Researcher: Which surface of the target, a bacterial BolA family transcriptional regulator, does this 86-residue minibinder cover?

The target sequence is MELRERIENRLRDKLAAERVEIVDESHLHVGHEGARGGGGHLRAVIVSDRFAGQSAVERQRMVYGVLADEMKAEIHALSMQTLTPDEWNQQD

The starting binder is MIVRILSKTEDGEDVIFDLEVEYDGETRRWKILFEKSMDAAEVAEDLAAAFPNVASTEEGRRALLRLAEILKEVGDDGPAEIDISN

The two are predicted to dock like this:
Amino acid sequence: MELRERIENRLRDKLAAERVEIVDESHLHVGHEGARGGGGHLRAVIVSDRFAGQSAVERQRMVYGVLADEMKAEIHALSMQTLTPDEWNQQD
Amino acid sequence: MIVRILSKTEDGEDVIFDLEVEYDGETRRWKILFEKSMDAAEVAEDLAAAFPNVASTEEGRRALLRLAEILKEVGDDGPAEIDISN
Repeated sequence: MELRERIENRLRDKLAAERVEIVDESHLHVGHEGARGGGGHLRAVIVSDRFAGQSAVERQRMVYGVLADEMKAEIHALSMQTLTPDEWNQQD
Repeated sequence: MIVRILSKTEDGEDVIFDLEVEYDGETRRWKILFEKSMDAAEVAEDLAAAFPNVASTEEGRRALLRLAEILKEVGDDGPAEIDISN
């Protein structure tokens, strides 16, 4: 299973997230330089009711806890946005 | 450890750093959020969660505490690159 799919499934399961969007922003399109493979440069949008009543820092800590193993060696860059469903709907 | 502060953004109590961290030949880029009220120890623990490769050694954890201290003092136009040596 691809890293992105594994992370998406884990977030959806552990955080009961109704929306998880993972975009691999690794710019390995330069061909030969990208052949070594390795952890992704990921941007994540995670929407979960479990973030309700949690500060942005607390939400960040929840995500780090879920992805602790992957963050050791597989994820090399991460940017995240953590939202409740209400916040997602207000965002446009 | 070499740290590049690519951006610092404040939104109320929240501070968001876009960091590029080079440690032990590996470079990681992380957009990480802290609260202004957090002390350096709290910041260092969240850094350890974001950079577990660095936190896996005692030397690395000390470097993250130094980084946390620096991040709490950095201004909007502070240094863009920091060399943290033990």

Modeller: It covers a helical face bearing target Val57, Arg61 and Tyr64, the stretch from Met71 to His76, and a strand edge at Leu78. The binder's third strand pairs with that edge, while its first helix lies against the helical face. All structures and outcomes here are computed predictions, untested by experiment. Each trial edits the template, meaning the best binder so far.

Researcher: Does p.Arg28Val + p.Phe34Glu make the binder stickier?

Modeller: No, it is predicted to be far less sticky. Binder Arg28 originally hydrogen-bonds to the backbone of target Met71, Lys72 and Ile75, which valine's side chain cannot do; Phe34 only grazes target Val57. The variant cannot be placed reliably, so its contacts are unknown.

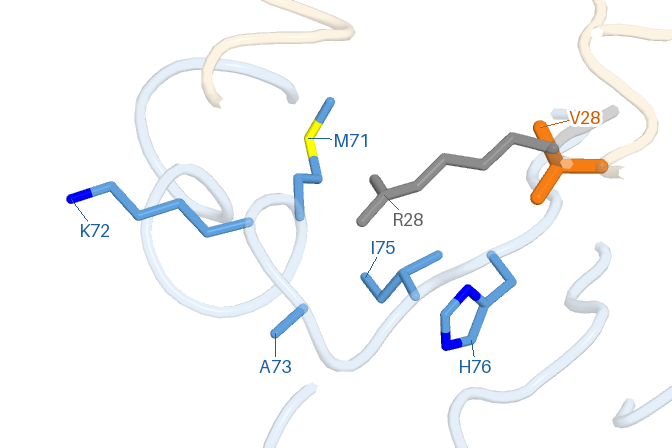
Edit p.Arg28Val overlaid on the template's pose near target Met71 and Lys72, with the old side chain gray, the new orange and target residues blue. The close-ups each come from a single predicted structure, whose polar contacts are dashed; only those that persist from model to model count as bonds in the text.

Researcher: Would p.Asp14Ile + p.Glu35Pro be a gain or a loss?

Modeller: A large predicted loss, again without a dependable pose. Binder Asp14 hardly reaches target Ala56, whereas Glu35 hydrogen-bonds to target Ser55 and touches Val57. Proline may disrupt the strand, but the edits aren't separated.

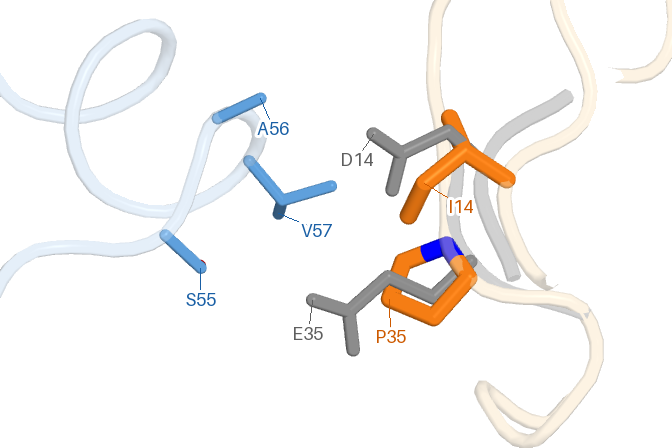
Edits p.Asp14Ile + p.Glu35Pro overlaid on the template's pose near target Ser55, Ala56 and Val57.

Researcher: Does p.Leu33Ala weaken or strengthen binding?

Modeller: It weakens predicted binding. Alanine keeps the backbone hydrogen bond to target Gln60 and contact with Ala56, but no longer reaches Val57. Binder Lys31 also loses its pairing with target Leu78, suggesting that leucine's bulk helps seat the strand.

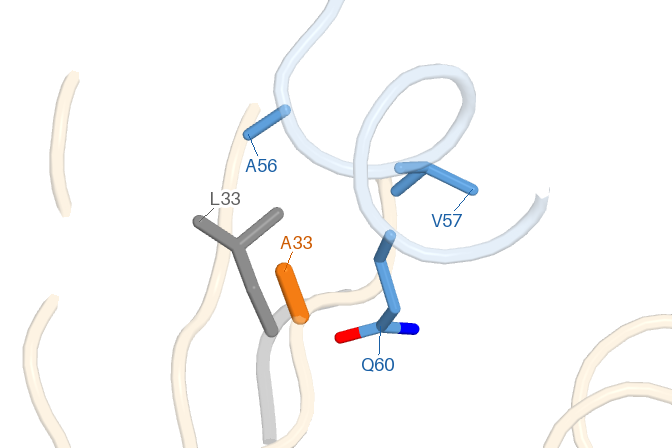
Edit p.Leu33Ala beside target Ala56, Val57 and Gln60.

Researcher: How does p.Arg28Leu + p.Pro52Phe affect the thermodynamic favourability of binding?

Modeller: It is predicted to go down. Leucine still touches target His76 but forfeits arginine's hydrogen bonds, and binder Arg29 unpairs from target Leu78. Phenylalanine meets target Lys72 as proline does, so the missing bonds are a plausible cause.

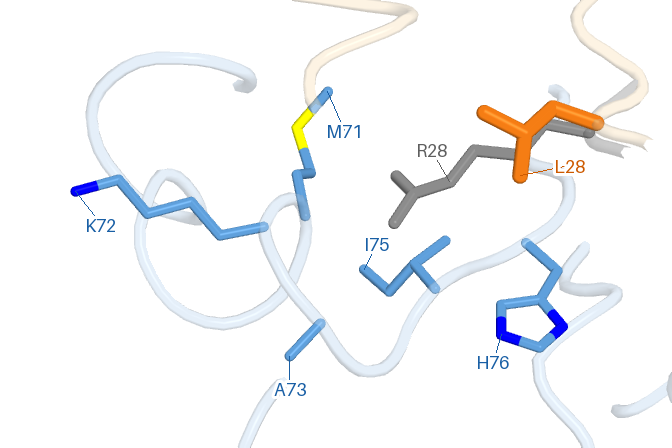
Edit p.Arg28Leu beside target Met71, Lys72 and His76.

Researcher: Does p.Met38Asp give stronger binding than the template?

Modeller: No, modelled binding weakens greatly, and no trustworthy pose emerges. This loop methionine rests against target Val57, a nonpolar surface that probably suits a short, charged side chain poorly.

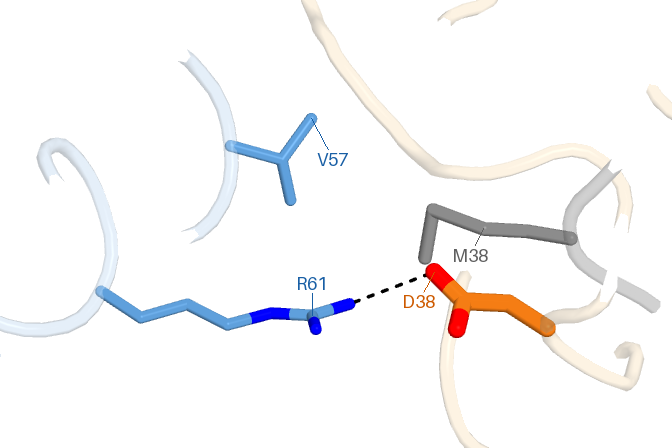
Edit p.Met38Asp near target Val57 and Arg61.

Researcher: Does binding rise after p.Met38Ile + p.Ala50Trp?

Modeller: No, it is predicted to fall. Tryptophan extends from the first helix to target Gln60 and Met71 as well as Tyr64, but isoleucine loses target Val57, and binder Trp30 loses its hydrogen bond to target Tyr64. Added contact need not repay such losses.

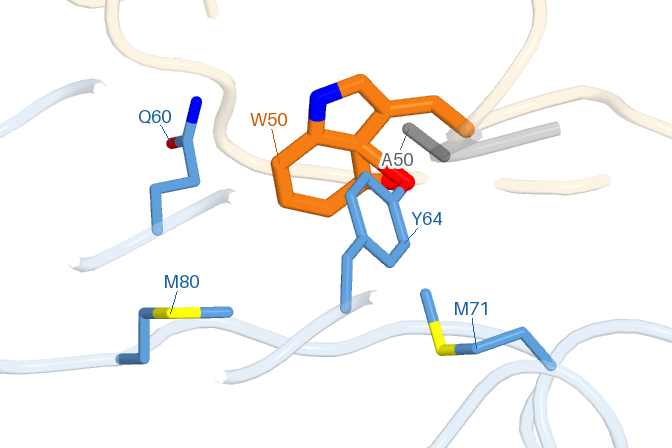
Edit p.Ala50Trp beside target Gln60, Tyr64 and Met71.

Researcher: Is the binder stickier with p.Leu33Tyr + p.Phe34Leu?

Modeller: No, about equally sticky in the prediction. Tyrosine leans on target Gln60 instead of Val57, which binder Met38 also leaves, while position 34 stays marginal. The new contact may offset those lost. The template stays.

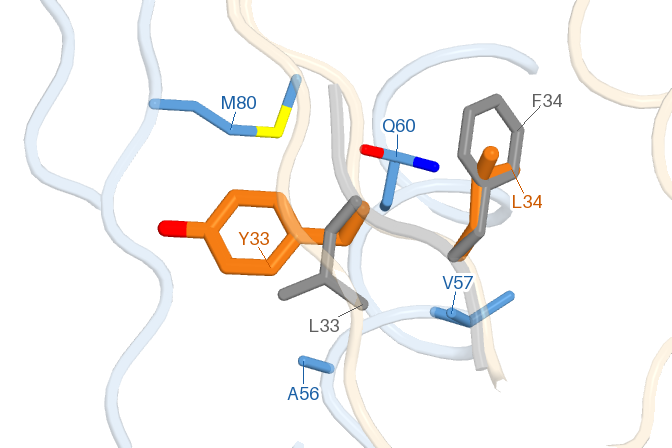
Edits p.Leu33Tyr + p.Phe34Leu beside target Ala56, Val57 and Gln60.

Researcher: Would p.Arg28Val alone be a gain or a loss?

Modeller: A predicted loss. Valine touches target Ala77, but arginine's hydrogen bonds vanish, as does the strand pairing with target Leu78. The drop is smaller than with p.Phe34Glu included, suggesting that glutamate adds harm in that pair.

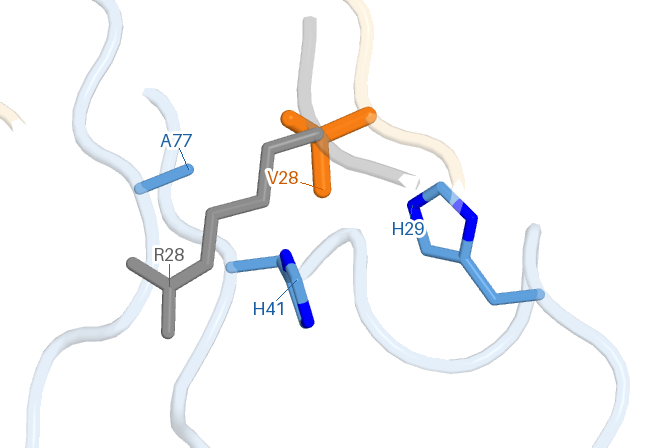
Edit p.Arg28Val near target His29, His41 and Ala77, with the old binder overlaid on the new pose.

Researcher: Does p.Lys31Arg + p.Leu33Met weaken or strengthen binding?

Modeller: It weakens computed binding. Both strand positions keep their target partners, Leu78 and Ser79 for one, Ala56, Val57 and Gln60 for the other. Binder Arg28 loses its bond to target Ile75, but the contacts explain little.

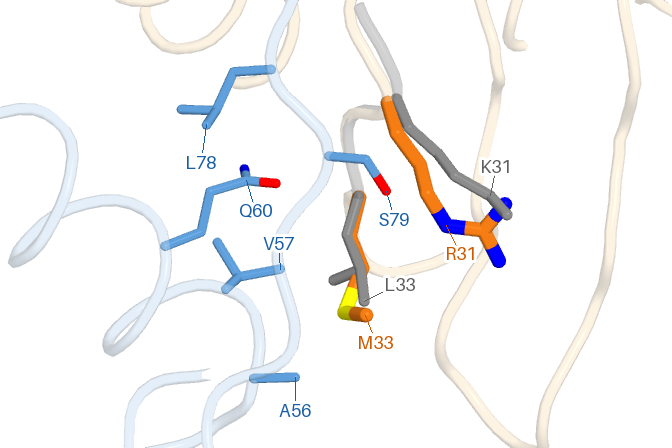
Edits p.Lys31Arg + p.Leu33Met beside target Val57, Gln60, Leu78 and Ser79.

Researcher: What does p.Asp46Met + p.Pro52Thr do to the favourability of binding?

Modeller: It goes up in the prediction, and this becomes the template. Methionine gives up aspartate's salt bridge to target Arg61 but lies against both Arg61 and Tyr64. Threonine, in the second helix, adds hydrogen bonds to the backbone of target Met71 and Lys72. Either the nonpolar cover or the new bonds could be responsible.

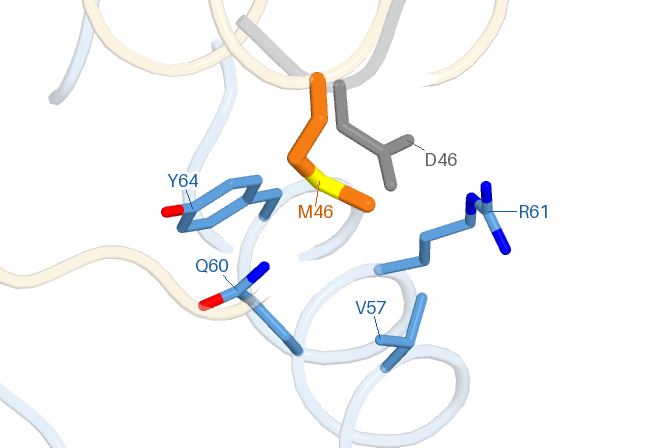
Edit p.Asp46Met beside target Arg61 and Tyr64.

Researcher: Does p.Lys31Gln bring stronger binding than this template?

Modeller: No, predicted binding weakens. Glutamine keeps the backbone pairing with target Leu78 and contact with Ser79. Losing the positive charge might matter, but the contacts show no cause.

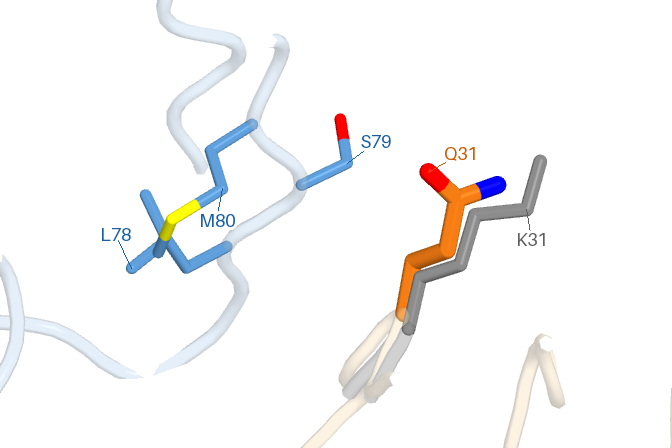
Edit p.Lys31Gln beside target Leu78, Ser79 and Met80.

Researcher: Tell me whether binding rises after p.Trp30Arg.

Modeller: Yes, it is predicted to rise, and the edit is carried forward. Tryptophan hydrogen-bonds to target Tyr64 and spreads over the surface around Ile75. Arginine instead bonds to the backbone of target Met71, Ile75 and His76, probably because its several donors suit exposed carbonyls. Binder Arg28 and Thr52 give up their own bonds to target Met71.

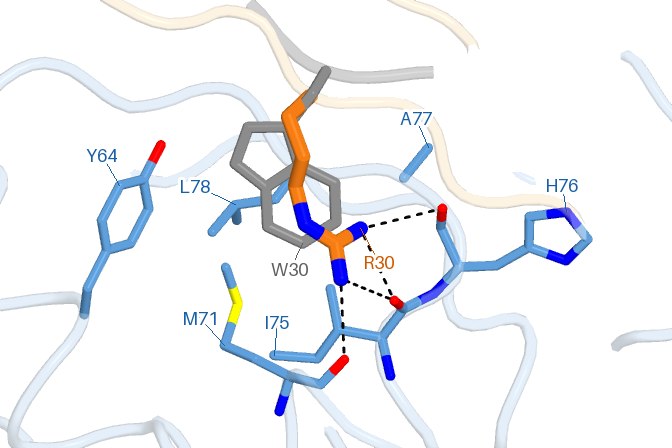
Edit p.Trp30Arg beside target Tyr64, Met71, Ile75 and His76.

Researcher: Does p.Arg30Val + p.Ala49Asn make it stickier?

Modeller: No, less sticky, as modelled. Valine only brushes target Tyr64 and Leu78, while asparagine touches Tyr64 as alanine does. Binder Arg28 and Thr52 regain bonds to target Met71, apparently too little to replace those of Arg30.

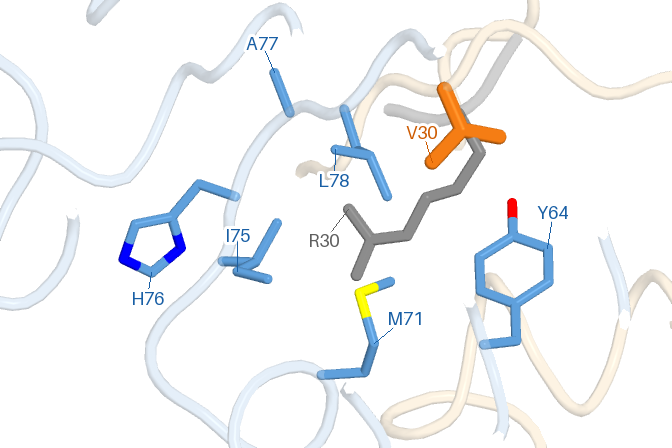
Edit p.Arg30Val near target Tyr64, Met71 and Leu78.

Researcher: Is p.Arg29Lys + p.Ala49Lys a gain or a loss?

Modeller: Neither is predicted, so the template stands. Binder position 29 pairs with target His76 and Leu78 through its backbone, which may explain its tolerance. Binder Lys49 adds contact with target Arg61 but also brings like charges together.

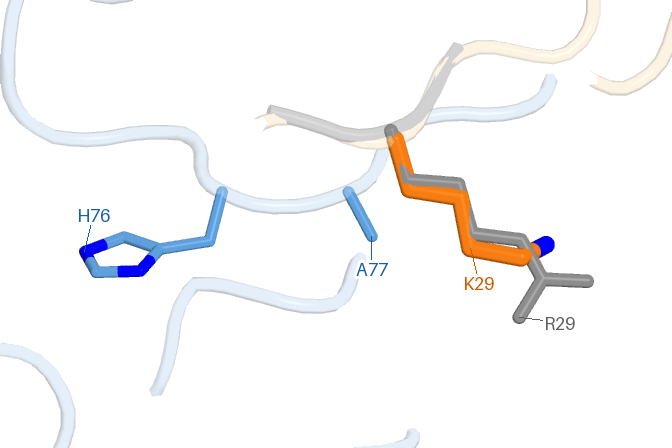
Edit p.Arg29Lys beside target His76 and Ala77.

Researcher: On this template, does p.Lys31Gln weaken or strengthen binding?

Modeller: It weakens predicted binding greatly. Contacts with target Leu78 and Ser79 persist, and a backbone hydrogen bond to Tyr64 even appears, so the contacts leave this drop unexplained.

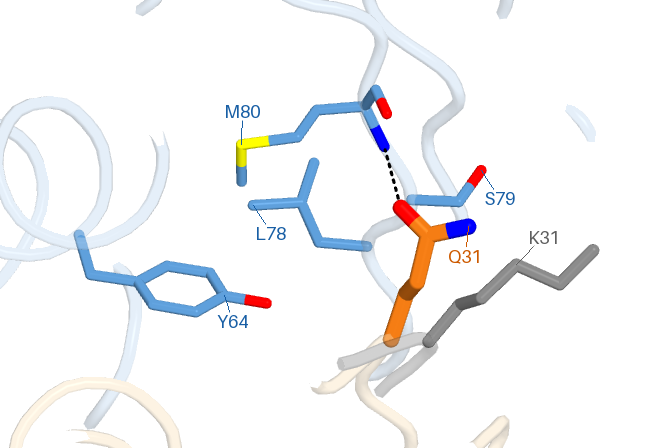
Edit p.Lys31Gln beside target Tyr64, Leu78 and Ser79.

Researcher: How does the favourability of binding respond to p.Ala49Met + p.Thr52Pro?

Modeller: It is expected to go up, and both edits enter the template. Methionine reaches target Arg61 as well as Tyr64. The restored proline trades a hydrogen bond to target Lys72 for contact with Met71, still touching Lys72. Broader nonpolar contact plausibly helps, though neither edit is isolated.

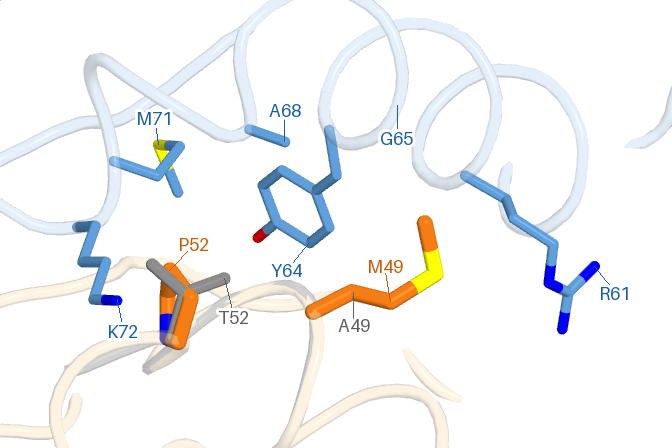
Edits p.Ala49Met + p.Thr52Pro beside target Arg61, Tyr64, Met71 and Lys72.

Researcher: Does p.Met38Pro + p.Met49Tyr bind more strongly than the template?

Modeller: No, computed binding weakens. Tyrosine retains contact with target Arg61 and Tyr64, but proline lets go of target Val57. That loss is a likely contributor, echoing the variant with isoleucine there.

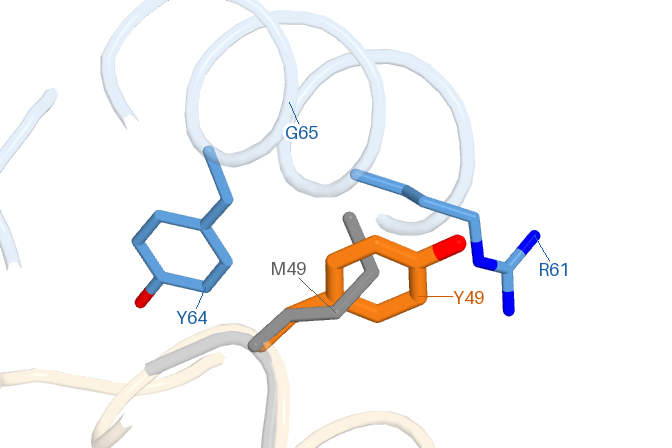
Edit p.Met49Tyr beside target Arg61, Tyr64 and Gly65.

Researcher: Does binding rise with p.Leu33Tyr + p.Met38Arg?

Modeller: No, it is predicted to fall steeply. Both positions lose target Val57, and arginine finds no lasting partner, although binder Glu35 regains a bond to target Ser55. Tyrosine is tolerated in the earlier pair, which casts suspicion on arginine, but the template differs.

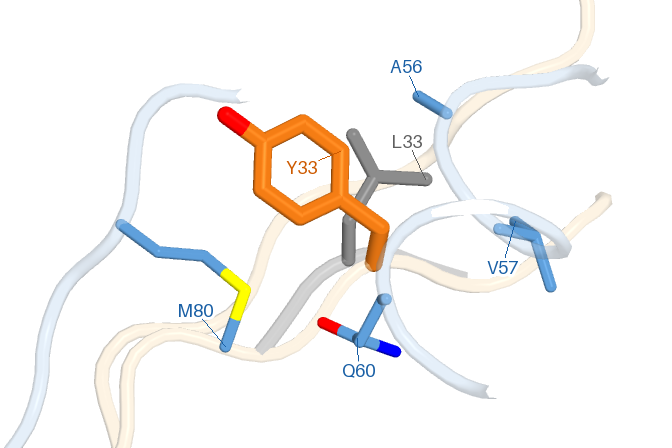
Edit p.Leu33Tyr beside target Ala56, Val57 and Gln60.

Researcher: Does p.Lys31Gln + p.Leu33Val make the binder stickier?

Modeller: No, it is modelled as about equally sticky and isn't kept. Glutamine preserves lysine's contacts. Valine holds target Ala56 and Val57 and also nestles against Gln60, while binder Glu35 bonds to target Ser55. Since glutamine alone hurts on earlier templates, valine may be compensating.

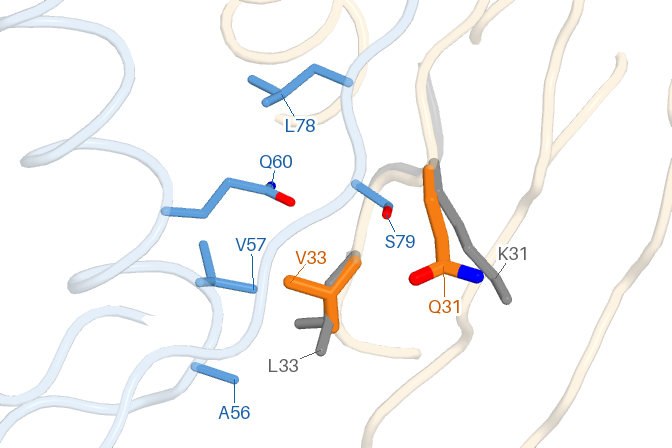
Edits p.Lys31Gln + p.Leu33Val beside target Val57, Gln60, Leu78 and Ser79.

Researcher: Which design is best overall?

Modeller: The one carrying p.Trp30Arg + p.Asp46Met + p.Ala49Met, with proline back at position 52. It is predicted to bind far better than the start, with a confidently modelled interface.

Its sequence is MIVRILSKTEDGEDVIFDLEVEYDGETRRRKILFEKSMDAAEVAEMLAMAFPNVASTEEGRRALLRLAEILKEVGDDGPAEIDISN

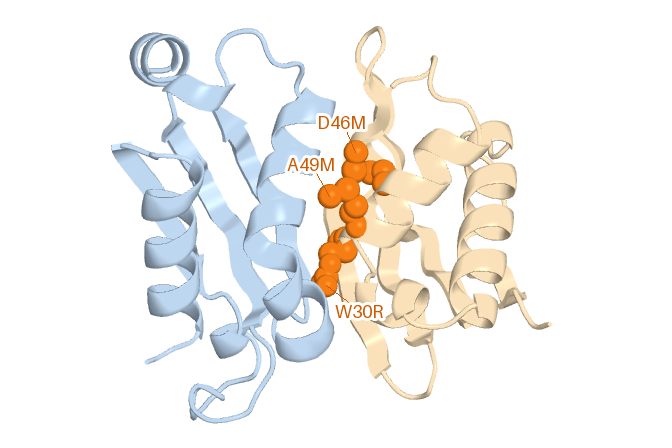
The final complex, with the target pale blue, the binder pale orange and side chains that differ from the start as orange spheres.

Researcher: What does this target want from a binder?

Modeller: The predictions favour a strand whose backbone, at binder positions 29 and 31, pairs with target His76 and Leu78. Arginines at binder positions 28 and 30 supply hydrogen bonds to the target backbone between Met71 and His76. Lysine is preferred at binder position 31, for reasons the contacts don't reveal.

On the helical face, they favour nonpolar cover: binder Leu33 and Met38 over target Val57, and binder Met46 and Met49 across target Arg61 and Tyr64, though each of those last two arrives with a second edit. Nearby, binder Ala50 meets target Tyr64, and binder Pro52 meets target Met71 and Lys72.

They argue against aliphatic replacements for either arginine, alanine at binder position 33, and glutamine alone at 31. Every variant replacing binder Met38 fares worse, especially those putting a charge there. Proline at 35 and tryptophan at 50 also merit caution, although both appear only in paired edits.